Client: The target is UPF0102 protein Clim_0016 from Chlorobium limicola: MDHDPHSLGRQGELLAAEYLAGKGYRIIVRNYRHRRNEIDIIAFDGRTLCFIEVKTRGSLEKGHPVESVTPQKQKEIIKAARSYLLTLENREPDCRFDVIAILADAMDNDRIRSFTIEHFIDAFWEETG

The starting nanobody is: EVQLVESGGGLVQPGGSLRLSCAASGFTLSSYSMSWVRQAPGKGLEWIGRIMSDGRIYYNPSLQSLVTISRDNSKNTLYLQMNSLRAEDTATYYCARHLTRRDPGPYWGQGTTVTVSS

Computed backbone of the complex, before any changes:
């Protein structure tokens, strides 16, 4: 599981959080869980509530990180987002689902030394059928 | 009852311009974030851009130089201006209202078809 504080995914989530904060996002929750579903970062972009999945790939891996956010994973994120929305008393924020892709350009003893970040705004949708 | 009706599609020559409309009823359009998406024949959905309730606009980077999203609150209508159209811009264009705490959405229009052909 991702309990290792130095895992590639955990490091990526921290980098993404720093990136978002630098862009003026207000981070509300990291690693939100509801039952077996998880959202990596929940943050406000102004008045918009963003549910953000972070995907990190090491320098030796192939394929762009965004491609690993599967339809099943998207459904899980949407379910968790709806559970979070139910906790909001009398507020109706706009909601958005983003993906942050981190390509680790270089690693040093399992730690990311350099990286490239892409932020895919509105990367997937709540589907109704 | 929430409804979205797209219009303004049609046949246009390469290099041309077109403005699409999305008339909203059953809700105040400026209170929600709204997106334009398109689907070319035999392809999946492609996101064009999103206008947030506070007026901020985000575009698909590959389309940003070719499109402009706007809204007219007095007409409860969302617009998509498209310029320098190419054959690959042939698609059915949809507007969508995104989910909120109280409404699971999304709500889709029927779409309006744009054909770019010489």
């Amino acid at each position: 599981m991702d309990h290792d504080p130095h895992s590639l995914g955990r490091q990526g989530e921290l980098l993404a959080a720093e990136y978002l904060a630098g862009k003026g996002y207000r981070i509300i929750v990291r690693n939100y869980r509801h039952r077996r579903n998880e959202i990596d970062i929940i943050a406000f972009d102004g008045r918009t509530l963003c549910f953000i999945e972070v995907k990190t790939r090491g320098s030796l891996e192939k394929g762009h990180p965004v491609e690993s956010v599967t339809p099943q994973k998207q459904k899980e994120i949407i379910k968790a987002a709806r559970s979070y929305l139910l906790t909001l008393e009398n507020r109706e924020p706009d909601c958005r689902f983003d993906v942050i892709a981190i390509l680790a350009d270089a690693m040093d003893n399992d730690r990311i030394r350099s990286f490239t970040i892409e932020h895919f705004i509105d990367a997937f949708w709540e589907e109704t059928g | 009852e929430v409804q979205l009706v797209e219009s303004g599609g049609g046949l246009v020559q390469p290099g041309g311009s077109l403005r699409l409309s999305c008339a909203a009823s059953g809700f105040t359009l400026s209170s929600y974030s709204m997106s334009w998406v398109r689907q070319a024949p035999g392809k999946g959905l492609e996101w064009i851009g999103r206008i947030m309730s506070d007026g901020r606009i985000y575009y698909n980077p590959s389309l940003q130089s070719l499109v402009t999203i706007s809204r007219d609150n007095s007409k409860n209508t969302l617009y998509l201006q498209m310029n320098s159209l190419r054959a690959e811009d042939t698609a059915t264009y949809y507007c969508a209202r995104h989910l909120t705490r109280r409404d699971p959405g999304p709500y889709w229009g029927q779409g309006t078809t744009v054909t770019v052909s010489s």

Consultant: All structures and binding effects here are computed estimates, with no experimental test behind them.

Client: The first trial is S33G+R101T, numbering each chain sequentially. Binder Ser33's backbone hydrogen-bonds to target Asp94, while Arg101 lies against target Leu85 and Leu88 and salt-bridges Glu92. What happens?

Consultant: It is a far poorer predicted binder, with no reliable placement on the target. Losing arginine's reach and charge may contribute. The starting design remains the current lead.

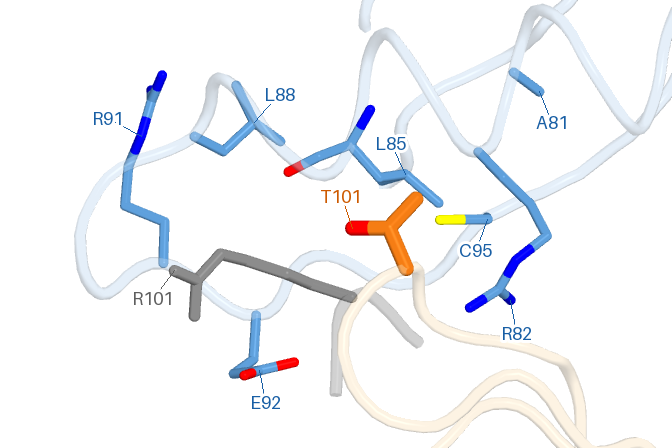
R101T on the earlier pose near target Leu85, Leu88 and Glu92, with the old side chain gray, the new orange and target residues blue. These views use one predicted model apiece and draw its polar contacts as dashes; some don't hold up in repeat predictions, and the text doesn't count them.

Client: And R56H+P106Y? Binder Arg56 salt-bridges target Asp45, and Pro106 rests against target Glu126, Glu127 and Thr128.

Consultant: That pair is far inferior by the score and yields no convincing complex. Shorter, mostly neutral histidine probably cannot sustain the salt bridge, and tyrosine could reshape CDR3.

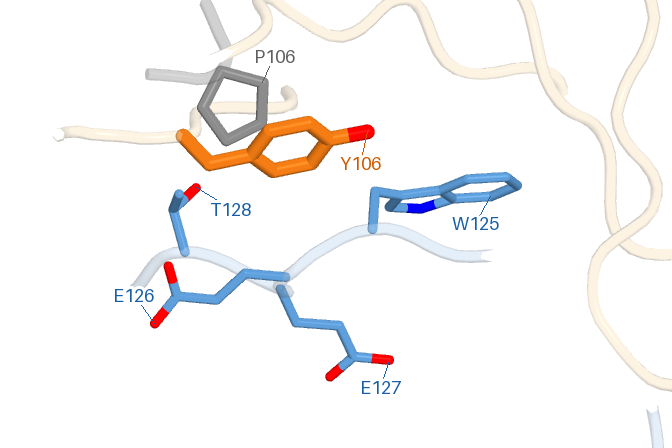
P106Y beside target Glu126, Glu127 and Thr128.

Client: What about S33H+L99K? Ser33 bonds to target Asp94, and Leu99 touches target Cys95 and Glu126.

Consultant: Predicted binding is much poorer, and the binder's position is uncertain. Histidine may crowd the interface, or lysine may bury a charge unfavorably.

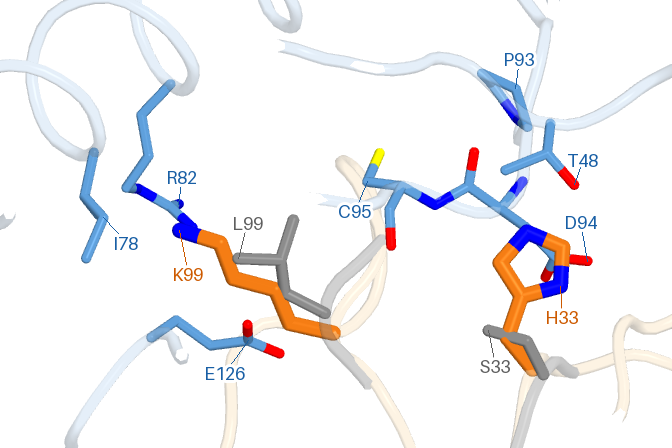
S33H+L99K on the earlier pose, near target Asp94, Cys95 and Glu126.

Client: Next is Y32N+S53D. Tyr32 grazes target Asp94, which Ser53 hydrogen-bonds through both backbone and side chain.

Consultant: It is far inferior by the score, without a dependable pose. Placing an aspartate beside target Asp94 plausibly exchanges a hydrogen bond for repulsion.

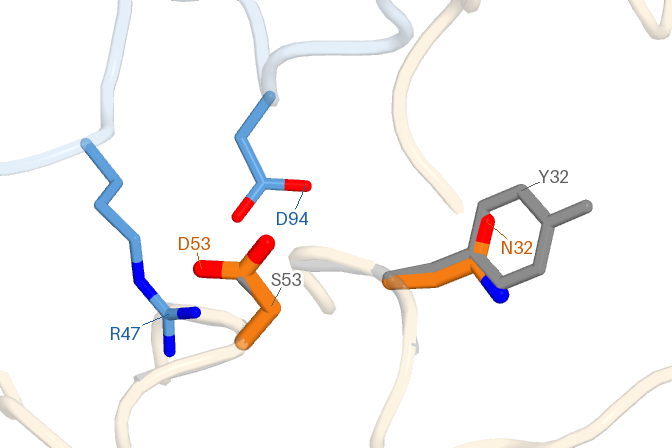
Y32N+S53D on the earlier pose, near target Arg47 and Asp94.

Client: How does S33G+R50S fare? Ser33 bonds to target Asp94, while Arg50 bonds to target Cys95's backbone and salt-bridges Asp122.

Consultant: It is a far better predicted binder and becomes the current lead. Gly33 keeps the backbone bond, and Ser50 hydrogen-bonds to target Asp122. Binder Leu45 and Trp47 gain packing against target Trp125, and Met52 against target Arg96, although His98 leaves target Trp125 and Leu99 leaves target Glu126. Removing a bulky positive residue near target Arg96 may let the surfaces settle together, but neither mutation is tested alone.

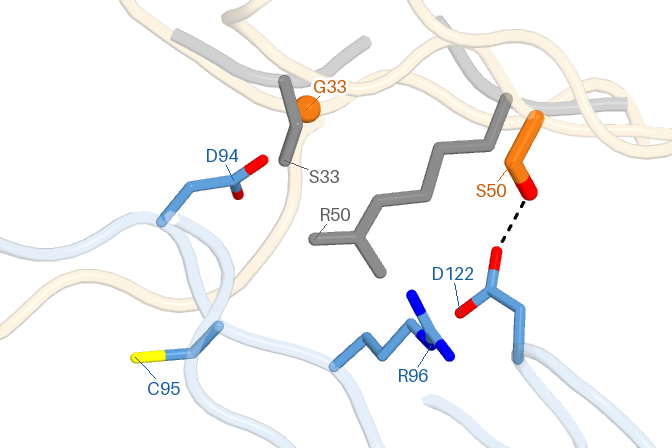
S33G+R50S with target Asp94, Cys95, Arg96 and Asp122.

Client: Then S35N+R101G? Ser35 now hydrogen-bonds to target Asp122. Arg101 bonds to the backbones of target Leu85 and Leu88 and touches Glu92.

Consultant: This is superior by the score, so both mutations join the current lead. The new residues only brush the target, but binder His98 gains packing against target Asp94, Arg96 and Asp122. Ser53 loses contacts with target Asp94, and Leu99 with target Leu85. Glycine's flexibility may help CDR3 reseat, though Asn35 could also contribute.

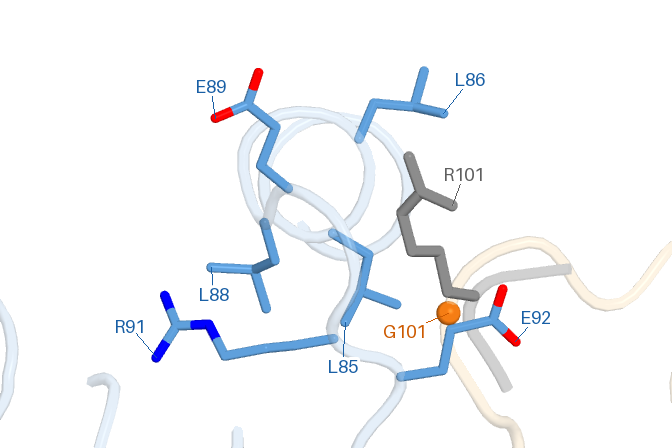
R101G near target Leu85, Leu88 and Glu92.

Client: What of S50K+P106L? Ser50 bonds to target Asp122, and Pro106 meets target Glu126 and Glu127.

Consultant: It is a much poorer predicted binder, with no trustworthy pose. Lysine could pair with aspartate, but it may be too long here, and leucine removes proline's backbone restraint.

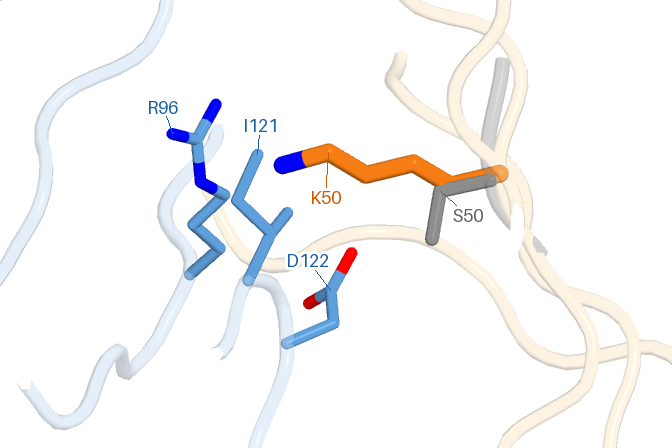
S50K on the earlier pose, near target Arg96, Ile121 and Asp122.

Client: And Y58N+P106H? Tyr58 hydrogen-bonds to target Asp45 and leans on Ile121, while Pro106 contacts target Glu126 and Glu127.

Consultant: By the score it is far inferior, and the complex is unresolved. Asparagine is probably too short to span both of tyrosine's partners, though losing proline may matter too.

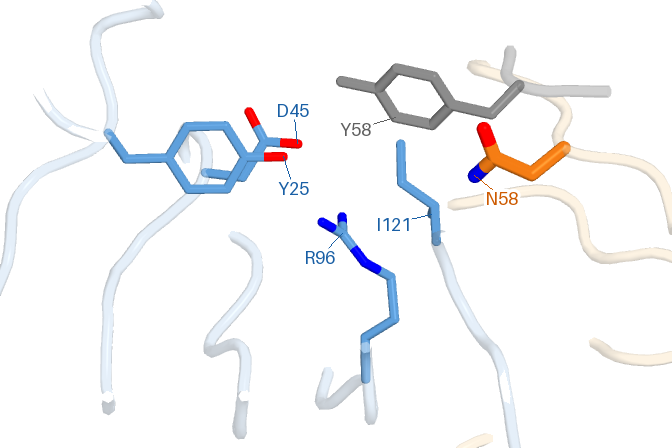
Y58N with target Asp45, Arg96 and Ile121.

Client: Next comes N35H+M52R. Asn35 skims target Asp122 and Trp125, and Met52 sits against target Thr48 and Arg96.

Consultant: Predicted binding is far poorer, with no clear docking arrangement. The new arginine would approach target Arg96, so like charges may repel.

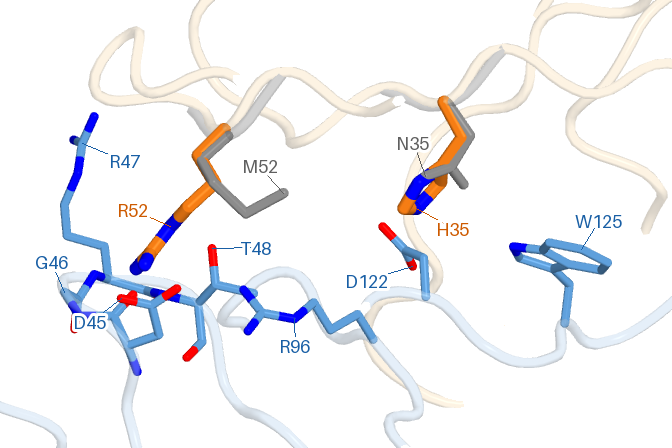
N35H+M52R on the earlier pose, near target Thr48, Arg96, Asp122 and Trp125.

Client: How about M52Y+H98Q? Met52 touches target Thr48 and Arg96. His98 hydrogen-bonds to target Asp94, Asp122 and the Cys95 backbone.

Consultant: The variant is far inferior by the score and cannot be placed reliably. Glutamine may miss histidine's bonding geometry, and rigid tyrosine may not fit where methionine bends.

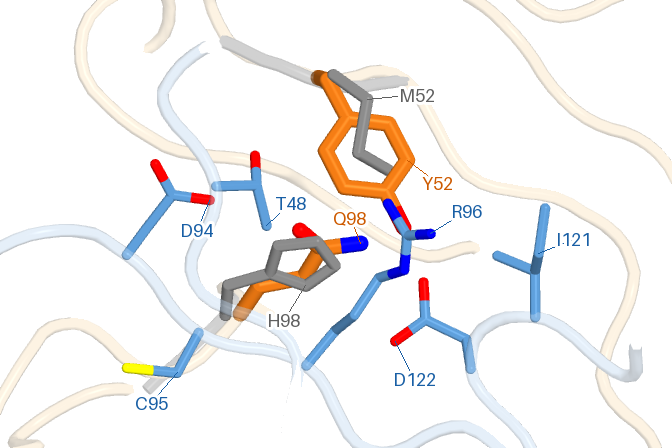
M52Y+H98Q on the earlier pose, near target Thr48, Asp94, Arg96 and Asp122.

Client: And L99V+T100R? Leu99 contacts target Arg82 and Phe97 and pairs backbones with Cys95. Thr100 rests on target Pro93.

Consultant: That gives a much poorer predicted binder. Val99 retains the backbone bond but loses the packing. Arg100 reaches target Glu92 and Asp94, while binder His98 loses its bonds to target Asp94 and Cys95. The new contacts apparently cannot repay those losses.

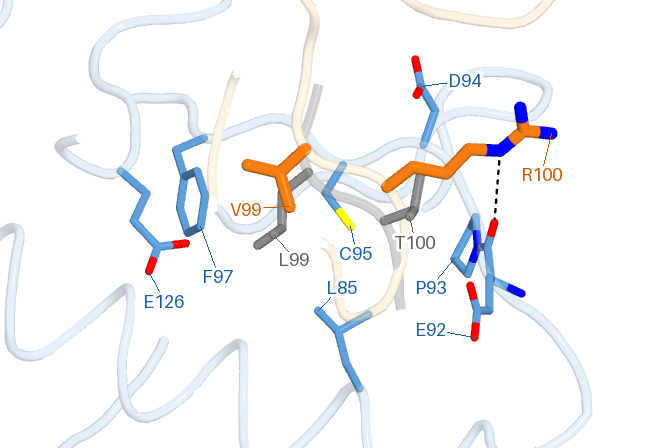
L99V+T100R with target Glu92, Asp94, Cys95 and Phe97.

Client: What does L99P+T100S do to those same contacts?

Consultant: It is far inferior by the score. Pro99 keeps the backbone pairing and touches target Cys95, but leaves Arg82 and Phe97. Ser100 makes only glancing contact, and binder Asp103 loses its backbone bond to target Arg82. Smaller side chains probably underfill this patch.

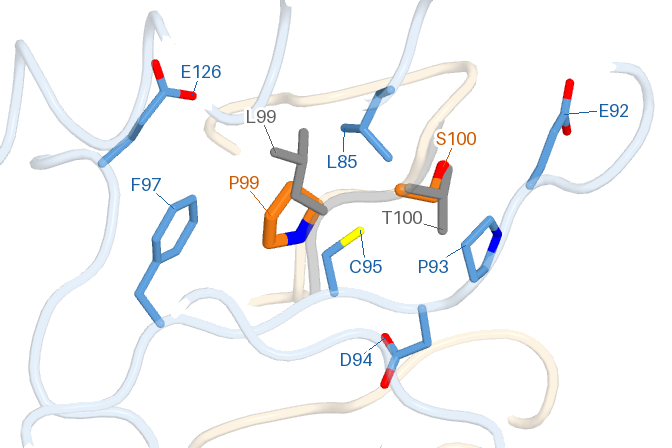
L99P+T100S with target Pro93, Cys95 and Phe97.

Client: Then H98R+L99P? His98 bridges target Asp94 and Asp122, and Leu99 meets target Arg82, Cys95 and Phe97.

Consultant: It is a far poorer predicted binder. Arg98 salt-bridges target Asp122 and still bonds to Cys95, but gives up Asp94, and Pro99 has no stable contact. A salt bridge seems insufficient to replace the fit of histidine and leucine.

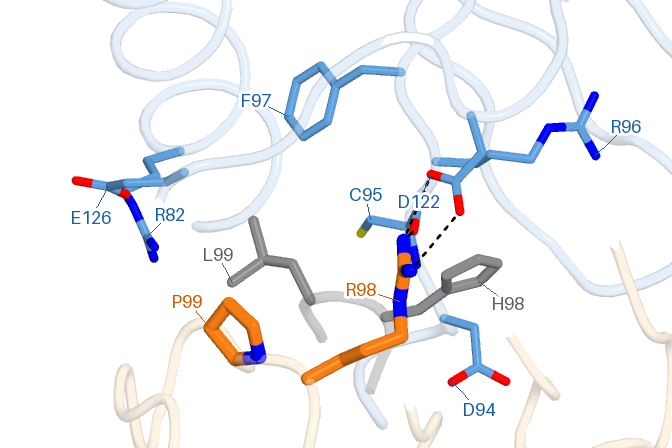
H98R+L99P with target Asp94, Cys95, Phe97 and Asp122.

Client: And H98Q+L99P, starting from those same contacts?

Consultant: By the score it is far inferior, and no credible pose emerges. It probably disturbs both the polar network and the neighboring packing.

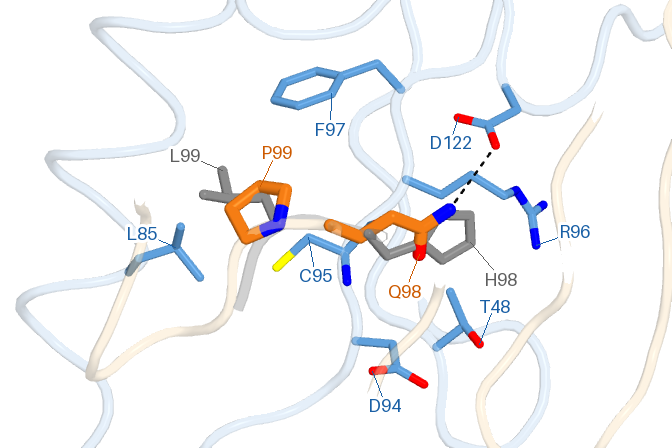
H98Q+L99P near target Asp94, Arg96, Phe97 and Asp122.

Client: What about G33S+G101R? Gly33's backbone bonds to target Asp94, and Gly101 grazes target Arg82, Leu85, Glu92 and Pro93.

Consultant: Predicted binding is much poorer, with the placement uncertain. The starting design accommodates both restored residues, so the rearranged interface may have less room for them.

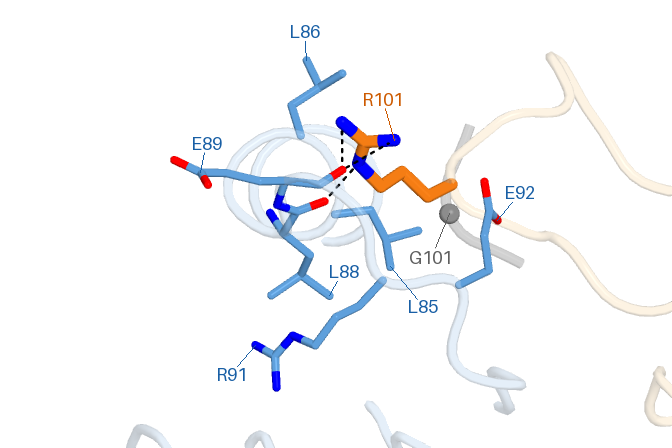
G101R near target Leu85, Leu88 and Glu92.

Client: How does S50R+L99P fare? Ser50 bonds to target Asp122, and Leu99 contacts target Arg82, Cys95 and Phe97.

Consultant: It is far inferior by the score and lacks a convincing pose. Arginine may crowd the interface, but every trial with Pro99 fares badly, so the blame cannot be assigned.

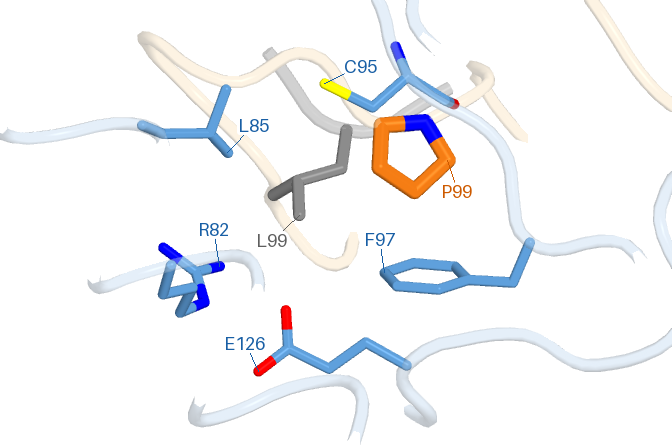
L99P on the earlier pose, near target Arg82, Cys95 and Phe97.

Client: And Y58F+G105M? Tyr58 bonds to target Asp45 and touches Ile121, while Gly105 brushes target Arg82.

Consultant: This is a far poorer predicted binder. Phe58 keeps the packing but loses the hydrogen bond, and binder Arg56 loses packing against target Asp45. Met105 still only brushes the target. The missing hydroxyl may matter, as may glycine's lost flexibility.

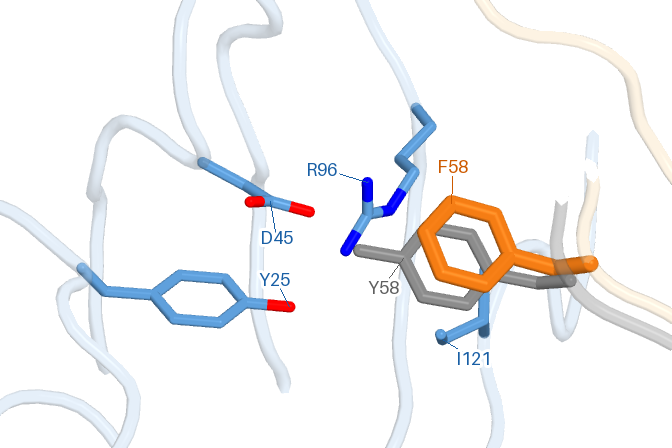
Y58F with target Asp45, Arg96 and Ile121.

Client: Which design is best overall?

Consultant: The current lead, carrying S33G+S35N+R50S+R101G, is far superior to the start by the score, with moderate confidence in its modeled interface. Its sequence is: EVQLVESGGGLVQPGGSLRLSCAASGFTLSSYGMNWVRQAPGKGLEWIGSIMSDGRIYYNPSLQSLVTISRDNSKNTLYLQMNSLRAEDTATYYCARHLTGRDPGPYWGQGTTVTVSS

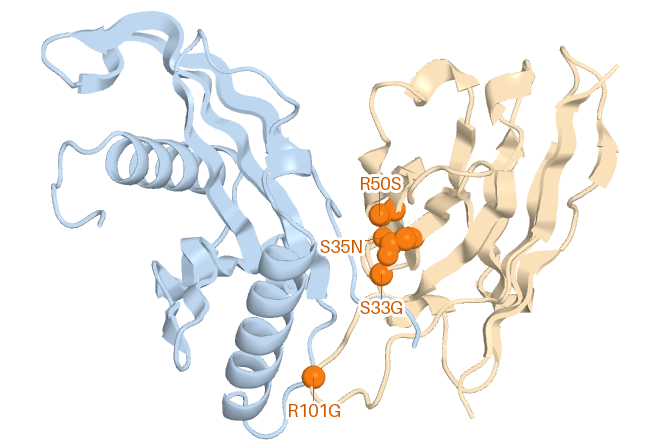
The final complex, with the target pale blue, the binder pale orange and the mutated side chains as orange spheres.

Client: What does this target want from a binder?

Consultant: The predictions favor His98 bridging target Asp94 and Asp122, beside a hydrophobic Leu99 that reaches target Arg82 and Phe97 and pairs backbones with Cys95. In CDR2, they favor flexible, neutral Met52 against target Thr48 and Arg96, with positive Arg56 and hydroxyl-bearing Tyr58 holding target Asp45. The binder's hydrophobic framework residues Val37, Leu45, Trp47 and Trp108 surround target Trp125.

They also favor small residues at binder positions 33, 50 and 101, and keeping Pro106. They argue against long positive side chains at 50 or 52, an acid at 53, and replacing His98 or Leu99. Because the mutations all come in pairs, each single-position preference remains an inference.